The target is an MBL fold metallo-hydrolase from Bacillota.

Target sequence: METYCIPIKHANCYLVQINDFYIAIDAGWPGYIHEYVESLKSYNIRPERIKYLIVTHFHPDHAGLVENIKKFGTCFILFDHQIPYIQVMEKMIRSDRFYLPLDMNSNVVLNTDESKSFFKENNIPAQVIKTIGHSDDSISVVFKDGSAFIGDLHSPNLIMEDDYKSKQSWCDLKLKGARIIYPAHGNSYRLEV

Starting minibinder: MSLAERVIRRMTQIAIEFKAWLKEEVRRGRLSPKEGRRIMYEFVDLLNRLEGEFLEEMRRRAR

Structure prediction before any mutation:
């Protein structure tokens, strides 16, 4: 699978190519749709080819452009346990005049257990798992080739000794076959075998 | 390795060194474990912002 990085300020958004369409993972900051589109142009990617969007968690630097991206015709896949965190984020940024509030009626809502079968029905070799530690709504997208998009989950070498949530999330990622890590900040890296 | 990749690696090493220092502060009882986690992850957040601003400026100069 081919992976494209779209950095919006300090946060990495990703596109994963699945045959003739793309899955977007994370949506940057409010007000940065032009930078997002410019990156698509630089990769020669047409916005209407972005079929699905997933956000790893509802912080402003990861979910800022969700409604902007949905205007491309993109289907936003919303995980049910993340729903309470949308209101929390939107209260924090309600004064941002570029933020478009999420339309709750135009999304595909799943729980994470449903993700593998949903993607299989659409010929996408992926699943979504909960990977808490940074935020309680944090998820990761894990592909069959071992690519894992982990949002802001703290990298293994930066986890403090008593951070049991992050440690468990890494155990879960490894059990699901994660080998190549795409973080929302910094460079991709390989996990030790 | 590109200059951008080298910068990112250096920022990561700074975070690892900060963690080592902070772990010792917790071990000696100068900070609680909760305070240690809070300070560590706030430091990582600030480094990520700084890294992003620096790399964006490098991209601007390369145009």
């Amino acid at each position: 699978m081919e992976t494209y990085c779209i950095p919006i300020k300090h946060a990495n958004c990703y596109l994963v190519q699945i045959n003739d369409f793309y899955i977007a993972i994370d949506a940057g900051w409010p007000g940065y749709i032009h930078e997002y589109v410019e990156s698509l142009k630089s990769y020669n990617i047409r916005p209407e080819r972005i079929k699905y969007l997933i956000v790893t968690h509802f912080h402003p630097d990861h979910a800022g452009l969700v409604e902007n991206i949905k205007k491309f015709g993109t289907c936003f896949i919303l995980f049910d346990h993340q729903i309470p965190y949308i209101q929390v984020m939107e209260k924090m940024i309600r004064s941002d005049r570029f933020y478009l509030p999420l339309d709750m009626n135009s999304n595909v809502v799943l729980n994470t257990d449903e993700s593998k079968s949903f993607f299989k029905e659409n010929n996408i070799p992926a699943q979504v798992i909960k990977t808490i530690g940074h935020s309680d709504d944090s998820i990761s997208v894990v592909f069959k080739d071992g690519s894992a998009f982990i949002g802001d989950l703290h990298s293994p070498n930066l986890i403090m000794e008593d951070d049991y949530k992050s440690k468990q999330s890494w155990c879960d990622l490894k059990l699901k076959g994660a080998r190549i890590i795409y973080p929302a900040h910094g460079n991709s890296y390989r996990l030790e075998v | 390795m590109s200059l951008a990749e080298r910068v990112i690696r250096r920022m990561t090493q700074i975070a690892i060194e900060f963690k080592a220092w902070l772990k010792e502060e917790v071990r000696r009882g100068r900070l609680s474990p909760k305070e240690g986690r809070r300070i560590m992850y706030e430091f990582v957040d600030l480094l990520n912002r700084l890294e992003g601003e620096f790399l964006e400026e490098m991209r601007r100069r390369a145009r």

All structures and binding effects here are model predictions, and experiments might show something different.

The first trial is p.Ile16Leu, in the binder's first helix, where isoleucine grazes target Asn157 and Leu158. In this variant, predicted recognition of the target is about equal to that of the starting design, which stays the incumbent. Leucine packs against both loop residues, but the closer fit brings no evident gain.

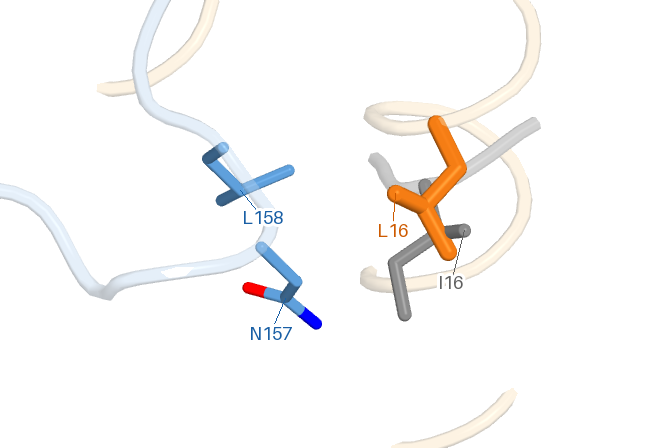
p.Ile16Leu beside target Asn157 and Leu158, with the old side chain gray, the new one orange and target residues blue. These views use one predicted model apiece and draw its polar contacts as dashes; the description keeps to bonds found in a majority of the models.

Next comes p.Glu5Ser+p.Lys19Leu+p.Gly36Glu. Binder Lys19 packs on target Leu158 and hydrogen-bonds to the backbone of Asn157 and Ile159, while Glu5 and Gly36 only brush target Asn187 and Met160, respectively. For this combination, predicted binding is far lower, and no reliable complex emerges. Losing the lysine's long reach is a plausible cause, though either companion could contribute.

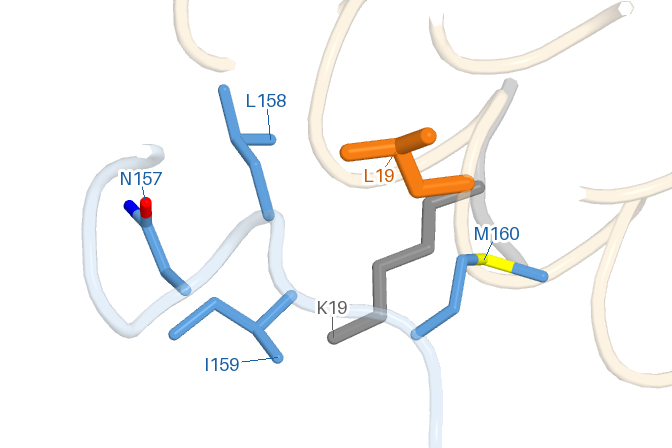
p.Lys19Leu overlaid on the earlier pose, with target Asn157 through Met160.

In p.Lys23Tyr+p.Arg37Asn+p.Arg49Tyr, three positive charges go. Binder Lys23 and Arg37 form salt bridges with target Glu161 and Asp162, respectively, and Arg49 rests on target His10. Modelled affinity is far below the incumbent's, with the binder's placement uncertain. Removing both bridges to an acidic loop may be too costly, but the effects cannot be separated.

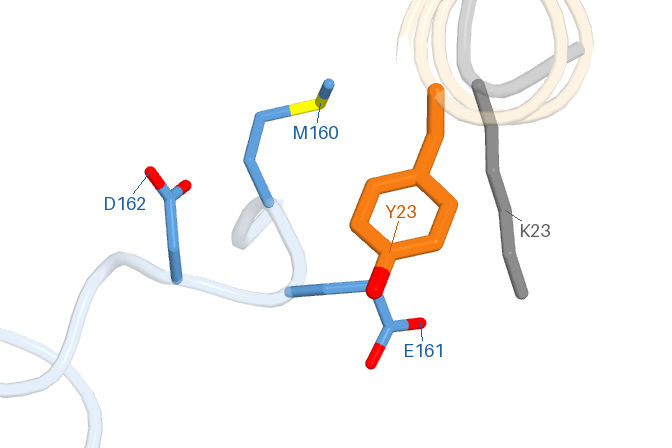
p.Lys23Tyr overlaid on the earlier pose, with target Met160, Glu161 and Asp162.

The trial p.Lys19Val+p.Tyr41Leu+p.Val44Ser alters the loop-binding lysine and two residues of the second helix. Binder Tyr41 packs on target His154, Met160 and Asp163, hydrogen-bonding to Asp163 and the Met160 backbone; Val44 skims target Leu158. These mutations severely compromise predicted affinity, leaving no trustworthy pose. Neither valine nor leucine can supply the side-chain hydrogen bonds removed, which may be the reason.

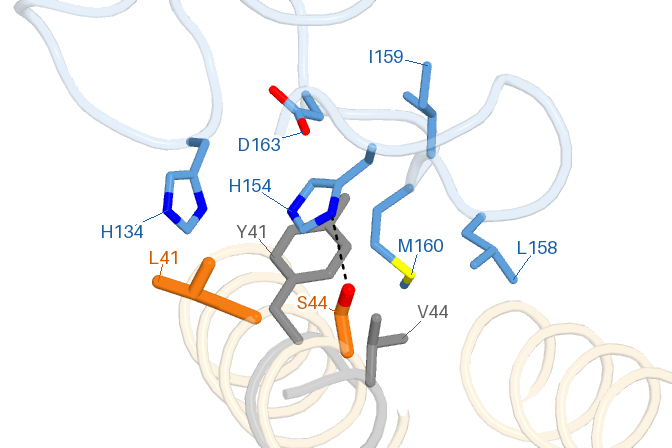
p.Tyr41Leu and p.Val44Ser near target His154, Leu158, Met160 and Asp163.

With p.Glu5Thr+p.Tyr41Gln, the same tyrosine changes along with the glutamate bordering target Asn187. Computed binding resembles that of the incumbent, which is retained. Thr5 makes no lasting contact, but Gln41 still packs on target His154 and hydrogen-bonds to Asp163. A polar amide can apparently cover part of the tyrosine's job.

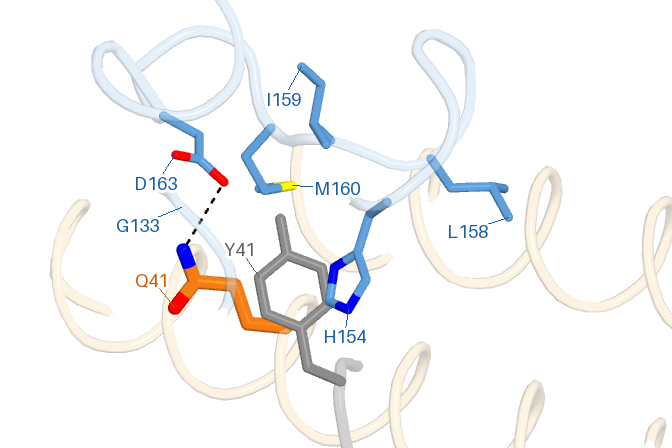
p.Tyr41Gln among target His154, Met160 and Asp163.

The pair p.Lys19Arg+p.Tyr41Met replaces the residues that hydrogen-bond to the target backbone at Asn157, Ile159 and Met160. In this variant, predicted recognition is poorer than in the incumbent. Arg19 keeps the Ile159 bond and packs on Leu158, whereas Met41 only grazes its target neighbors, including His154 and Asp163. The missing bond to Asp163 may matter, although arginine could share the blame.

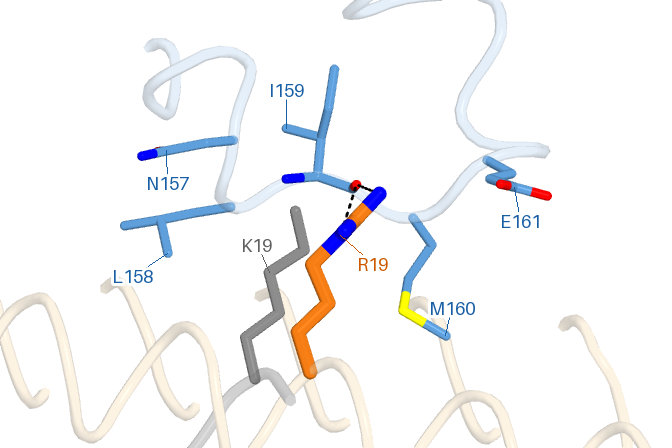
p.Lys19Arg beside target Asn157 through Glu161.

In p.Ala15Val+p.Tyr41Leu, the binder alanine lying against target Leu158 grows, and the tyrosine bonded to target Asp163 becomes aliphatic. For this pair, expected binding is much lower, and the model cannot settle on a complex. Leu41 again offers no polar group, and valine might also crowd Leu158.

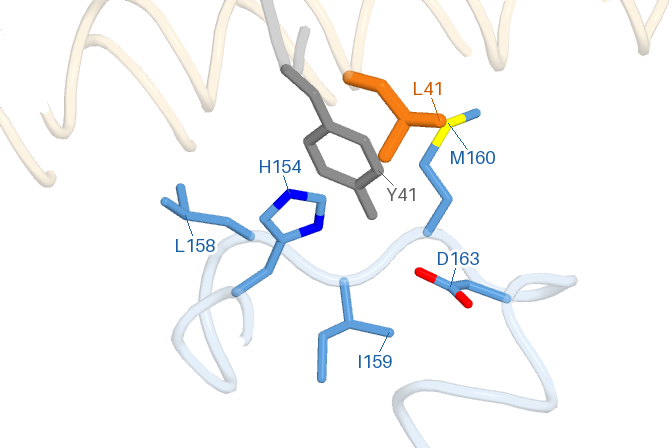
p.Tyr41Leu with target His154, Met160 and Asp163.

Two charges reverse in p.Lys23Glu+p.Glu56Arg. Binder Lys23 is salt-bridged to target Glu161, and Glu56, late in the second helix, has no persistent partner. Predicted affinity is higher than the incumbent's, so both mutations carry forward. Arg56 forms a salt bridge with Glu35 on a target helix, while Glu23 packs on target Met160 and Glu161 and hydrogen-bonds to the Glu161 backbone. Binder Lys19 trades its backbone bonds for packing on target Ile159 and Met160. The new bridge may extend the interface usefully, but neither mutation is tested alone.

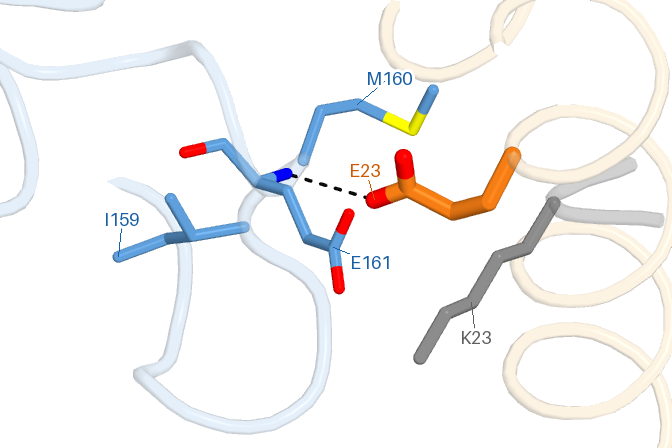
p.Lys23Glu beside target Ile159, Met160 and Glu161.

The trial p.Lys19Ala+p.Gly52Ala shortens the lysine, now lying along target Asn157 through Met160, and adds a methyl where the binder approaches target His10. The mutations sharply compromise modelled affinity, and no dependable pose remains. Alanine probably cannot span the loop as lysine does, though crowding at position 52 is also possible.

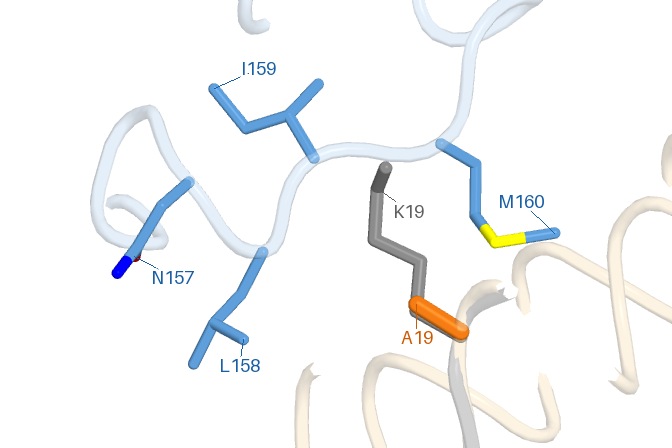
p.Lys19Ala overlaid on the earlier pose, with target Asn157 through Met160.

Next is p.Ala15Met+p.Val26His+p.Tyr41Phe. Binder Ala15 contacts target Leu158, Val26 lightly touches target Met160 and Asp162, and Tyr41 bonds to target Met160 and Asp163. Predicted binding trails the incumbent's badly, without a credible placement. Phenylalanine keeps the ring but lacks the hydroxyl, consistent with a need for polarity here; the two bulkier companions prevent a firm conclusion.

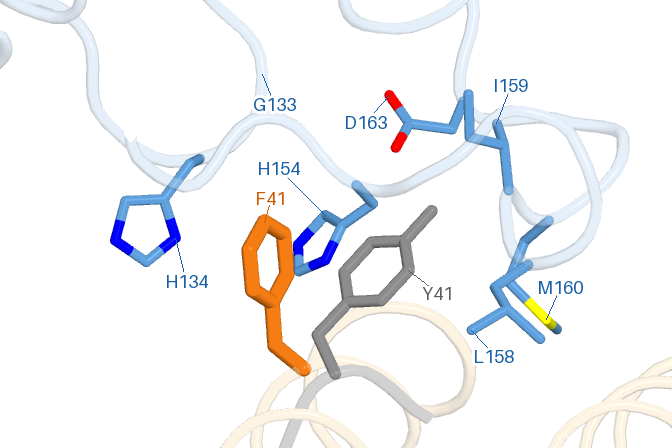
p.Tyr41Phe overlaid on the earlier pose, near target His154, Met160 and Asp163.

In p.Ile16Leu+p.Met40His, the isoleucine at the edge of target Asn157 and Leu158 changes together with a methionine nestled against target Leu158 and Met160. In this variant, computed recognition is far poorer, and the pose is unresolved. Since Leu16 was tolerated earlier, suspicion falls on the polar histidine facing nonpolar side chains.

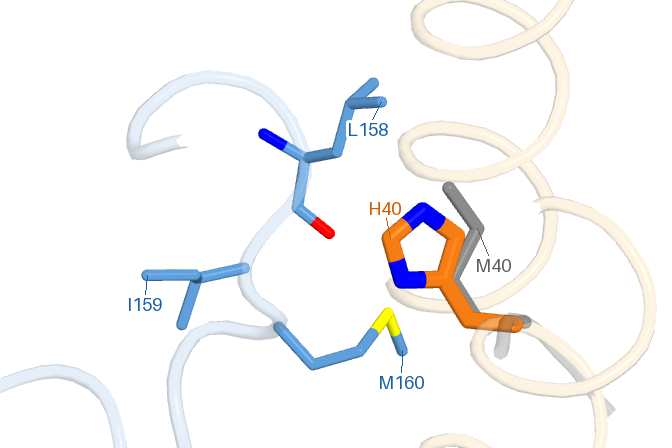
p.Met40His overlaid on the earlier pose, with target Leu158, Ile159 and Met160.

The single mutation p.Thr12His changes a first-helix residue that just reaches target Asn157. Predicted binding is steady, and the incumbent stays. Binder His12 finds no stable partner, suggesting a peripheral position.

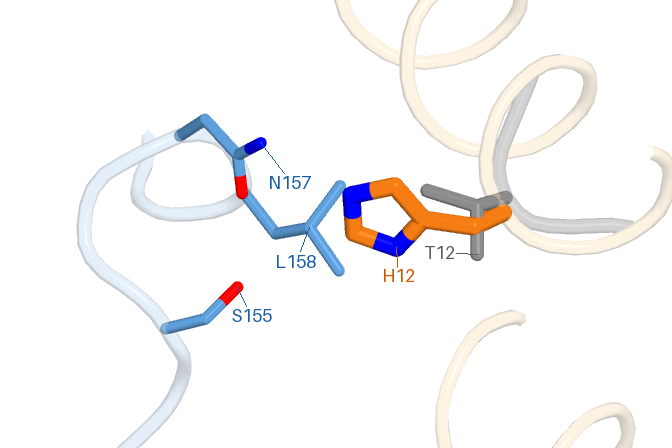
p.Thr12His near target Ser155, Asn157 and Leu158.

The trial p.Ile16Pro+p.Glu23Lys+p.Met40Phe changes binder residues that respectively skirt target Leu158, bond to the Glu161 backbone, and pack on Leu158 and Met160. Expected affinity falls far below the incumbent's, with no convincing complex. Lys23 was compatible with the starting pose, so a proline disrupting the helix or a rigid ring at position 40 seems the likelier cause.

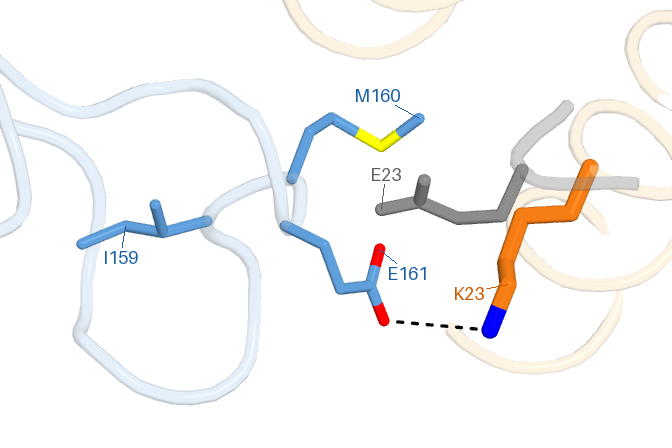
p.Glu23Lys with target Ile159, Met160 and Glu161.

In p.Asn48Leu+p.Glu51Gln+p.Leu55Lys, all on the second helix, Asn48 packs on target His185, Glu51 grazes target Gly186, and Leu55 has no regular contact. The mutations boost predicted affinity, and this variant becomes the incumbent. Leu48 keeps the His185 packing, Gln51 has no steady partner, and Lys55 hydrogen-bonds to target Asn187. Binder Val44 and Asp45 also engage target His154, while Ala15 loses its packing on Leu158. The added polar contacts may explain the gain, but the credit is joint.

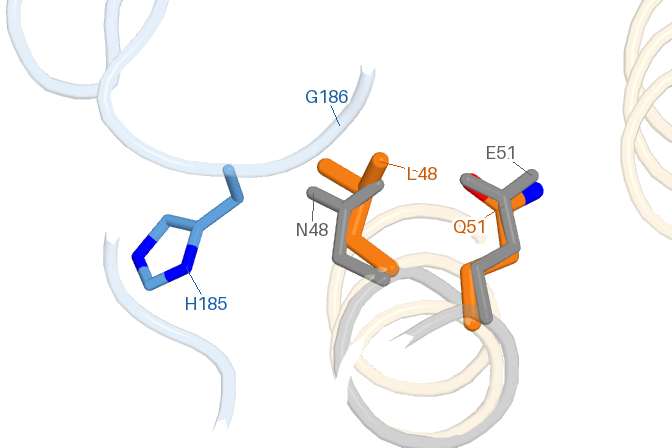
p.Asn48Leu and p.Glu51Gln beside target His185 and Gly186.

Now p.Met40His is tried alone, replacing the binder methionine against target Leu158 and Met160. Modelled binding trails the incumbent's by a wide margin, and the binder has no well-defined position. This mutation suffices for the loss, probably because a stiff, polar ring suits the patch poorly compared with a flexible, nonpolar chain.

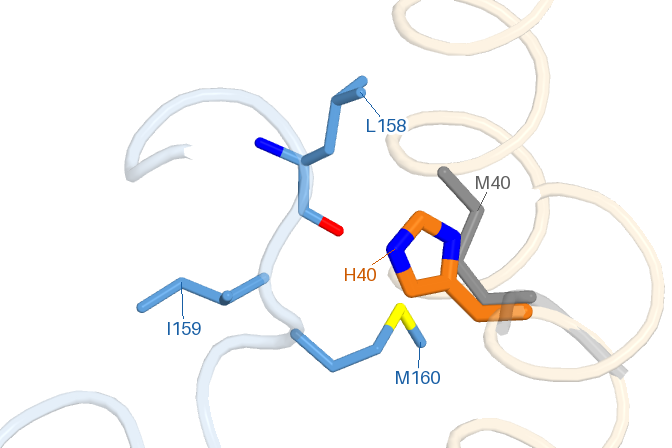
p.Met40His superimposed on the earlier pose, beside target Leu158, Ile159 and Met160.

The mutation p.Ile8Ala trims a first-helix residue that by now only brushes target Asn187. In this variant, predicted recognition improves over the incumbent, and the mutation is kept. Ala8 touches Asn187 just as lightly, so the contacts do not explain the gain.

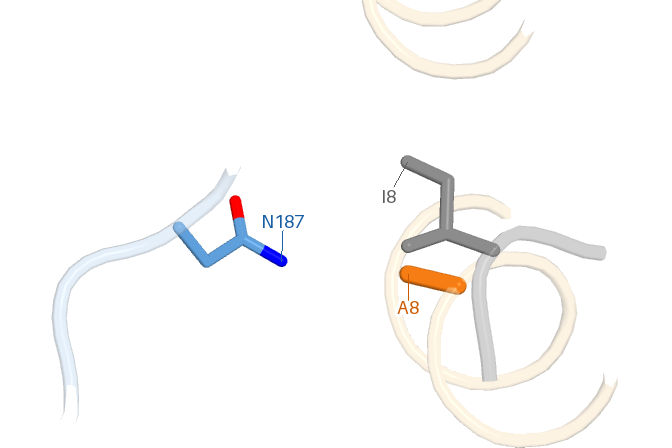
p.Ile8Ala beside target Asn187.

The best design overall carries p.Ile8Ala+p.Lys23Glu+p.Asn48Leu+p.Glu51Gln+p.Leu55Lys+p.Glu56Arg. It is predicted to bind far better than the start, with a confidently modelled interface.

Final minibinder: MSLAERVARRMTQIAIEFKAWLEEEVRRGRLSPKEGRRIMYEFVDLLLRLQGEFKREMRRRAR

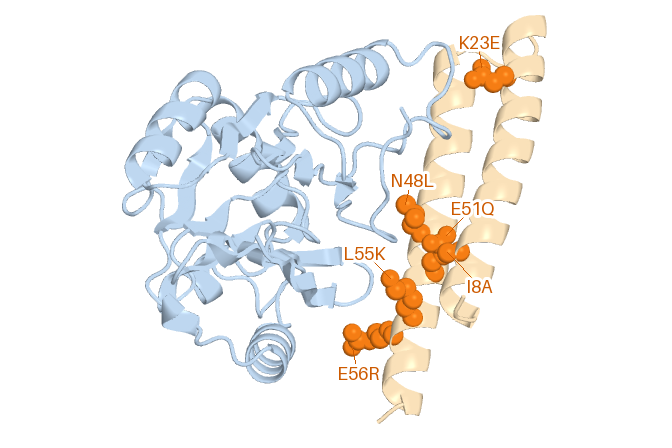
The final complex, with the target pale blue, the binder pale orange and the changed side chains as orange spheres.

The predictions favor a binder that covers the target's loop from His154 to Asp163. Against target Leu158 and Met160, they favor flexible, nonpolar methionine at binder position 40 and the long lysine at 19. Position 41 appears to need a hydrogen-bond donor for target Asp163, either tyrosine or glutamine. Binder Arg37 pairs with target Asp162, and Val44 and Asp45 meet target His154. Position 23 accommodates glutamate despite the like charge of target Glu161 nearby.

Beyond that loop, the favored design places Leu48 on target His185, Arg49 on His10, Lys55 at Asn187 and Arg56 at Glu35, with a small alanine at binder position 8. The clearest thing to avoid is histidine at 40. Shorter nonpolar residues at 19, side chains without a donor at 41, added bulk at 15 and proline within the first helix also look unfavorable, though each is seen only alongside other mutations.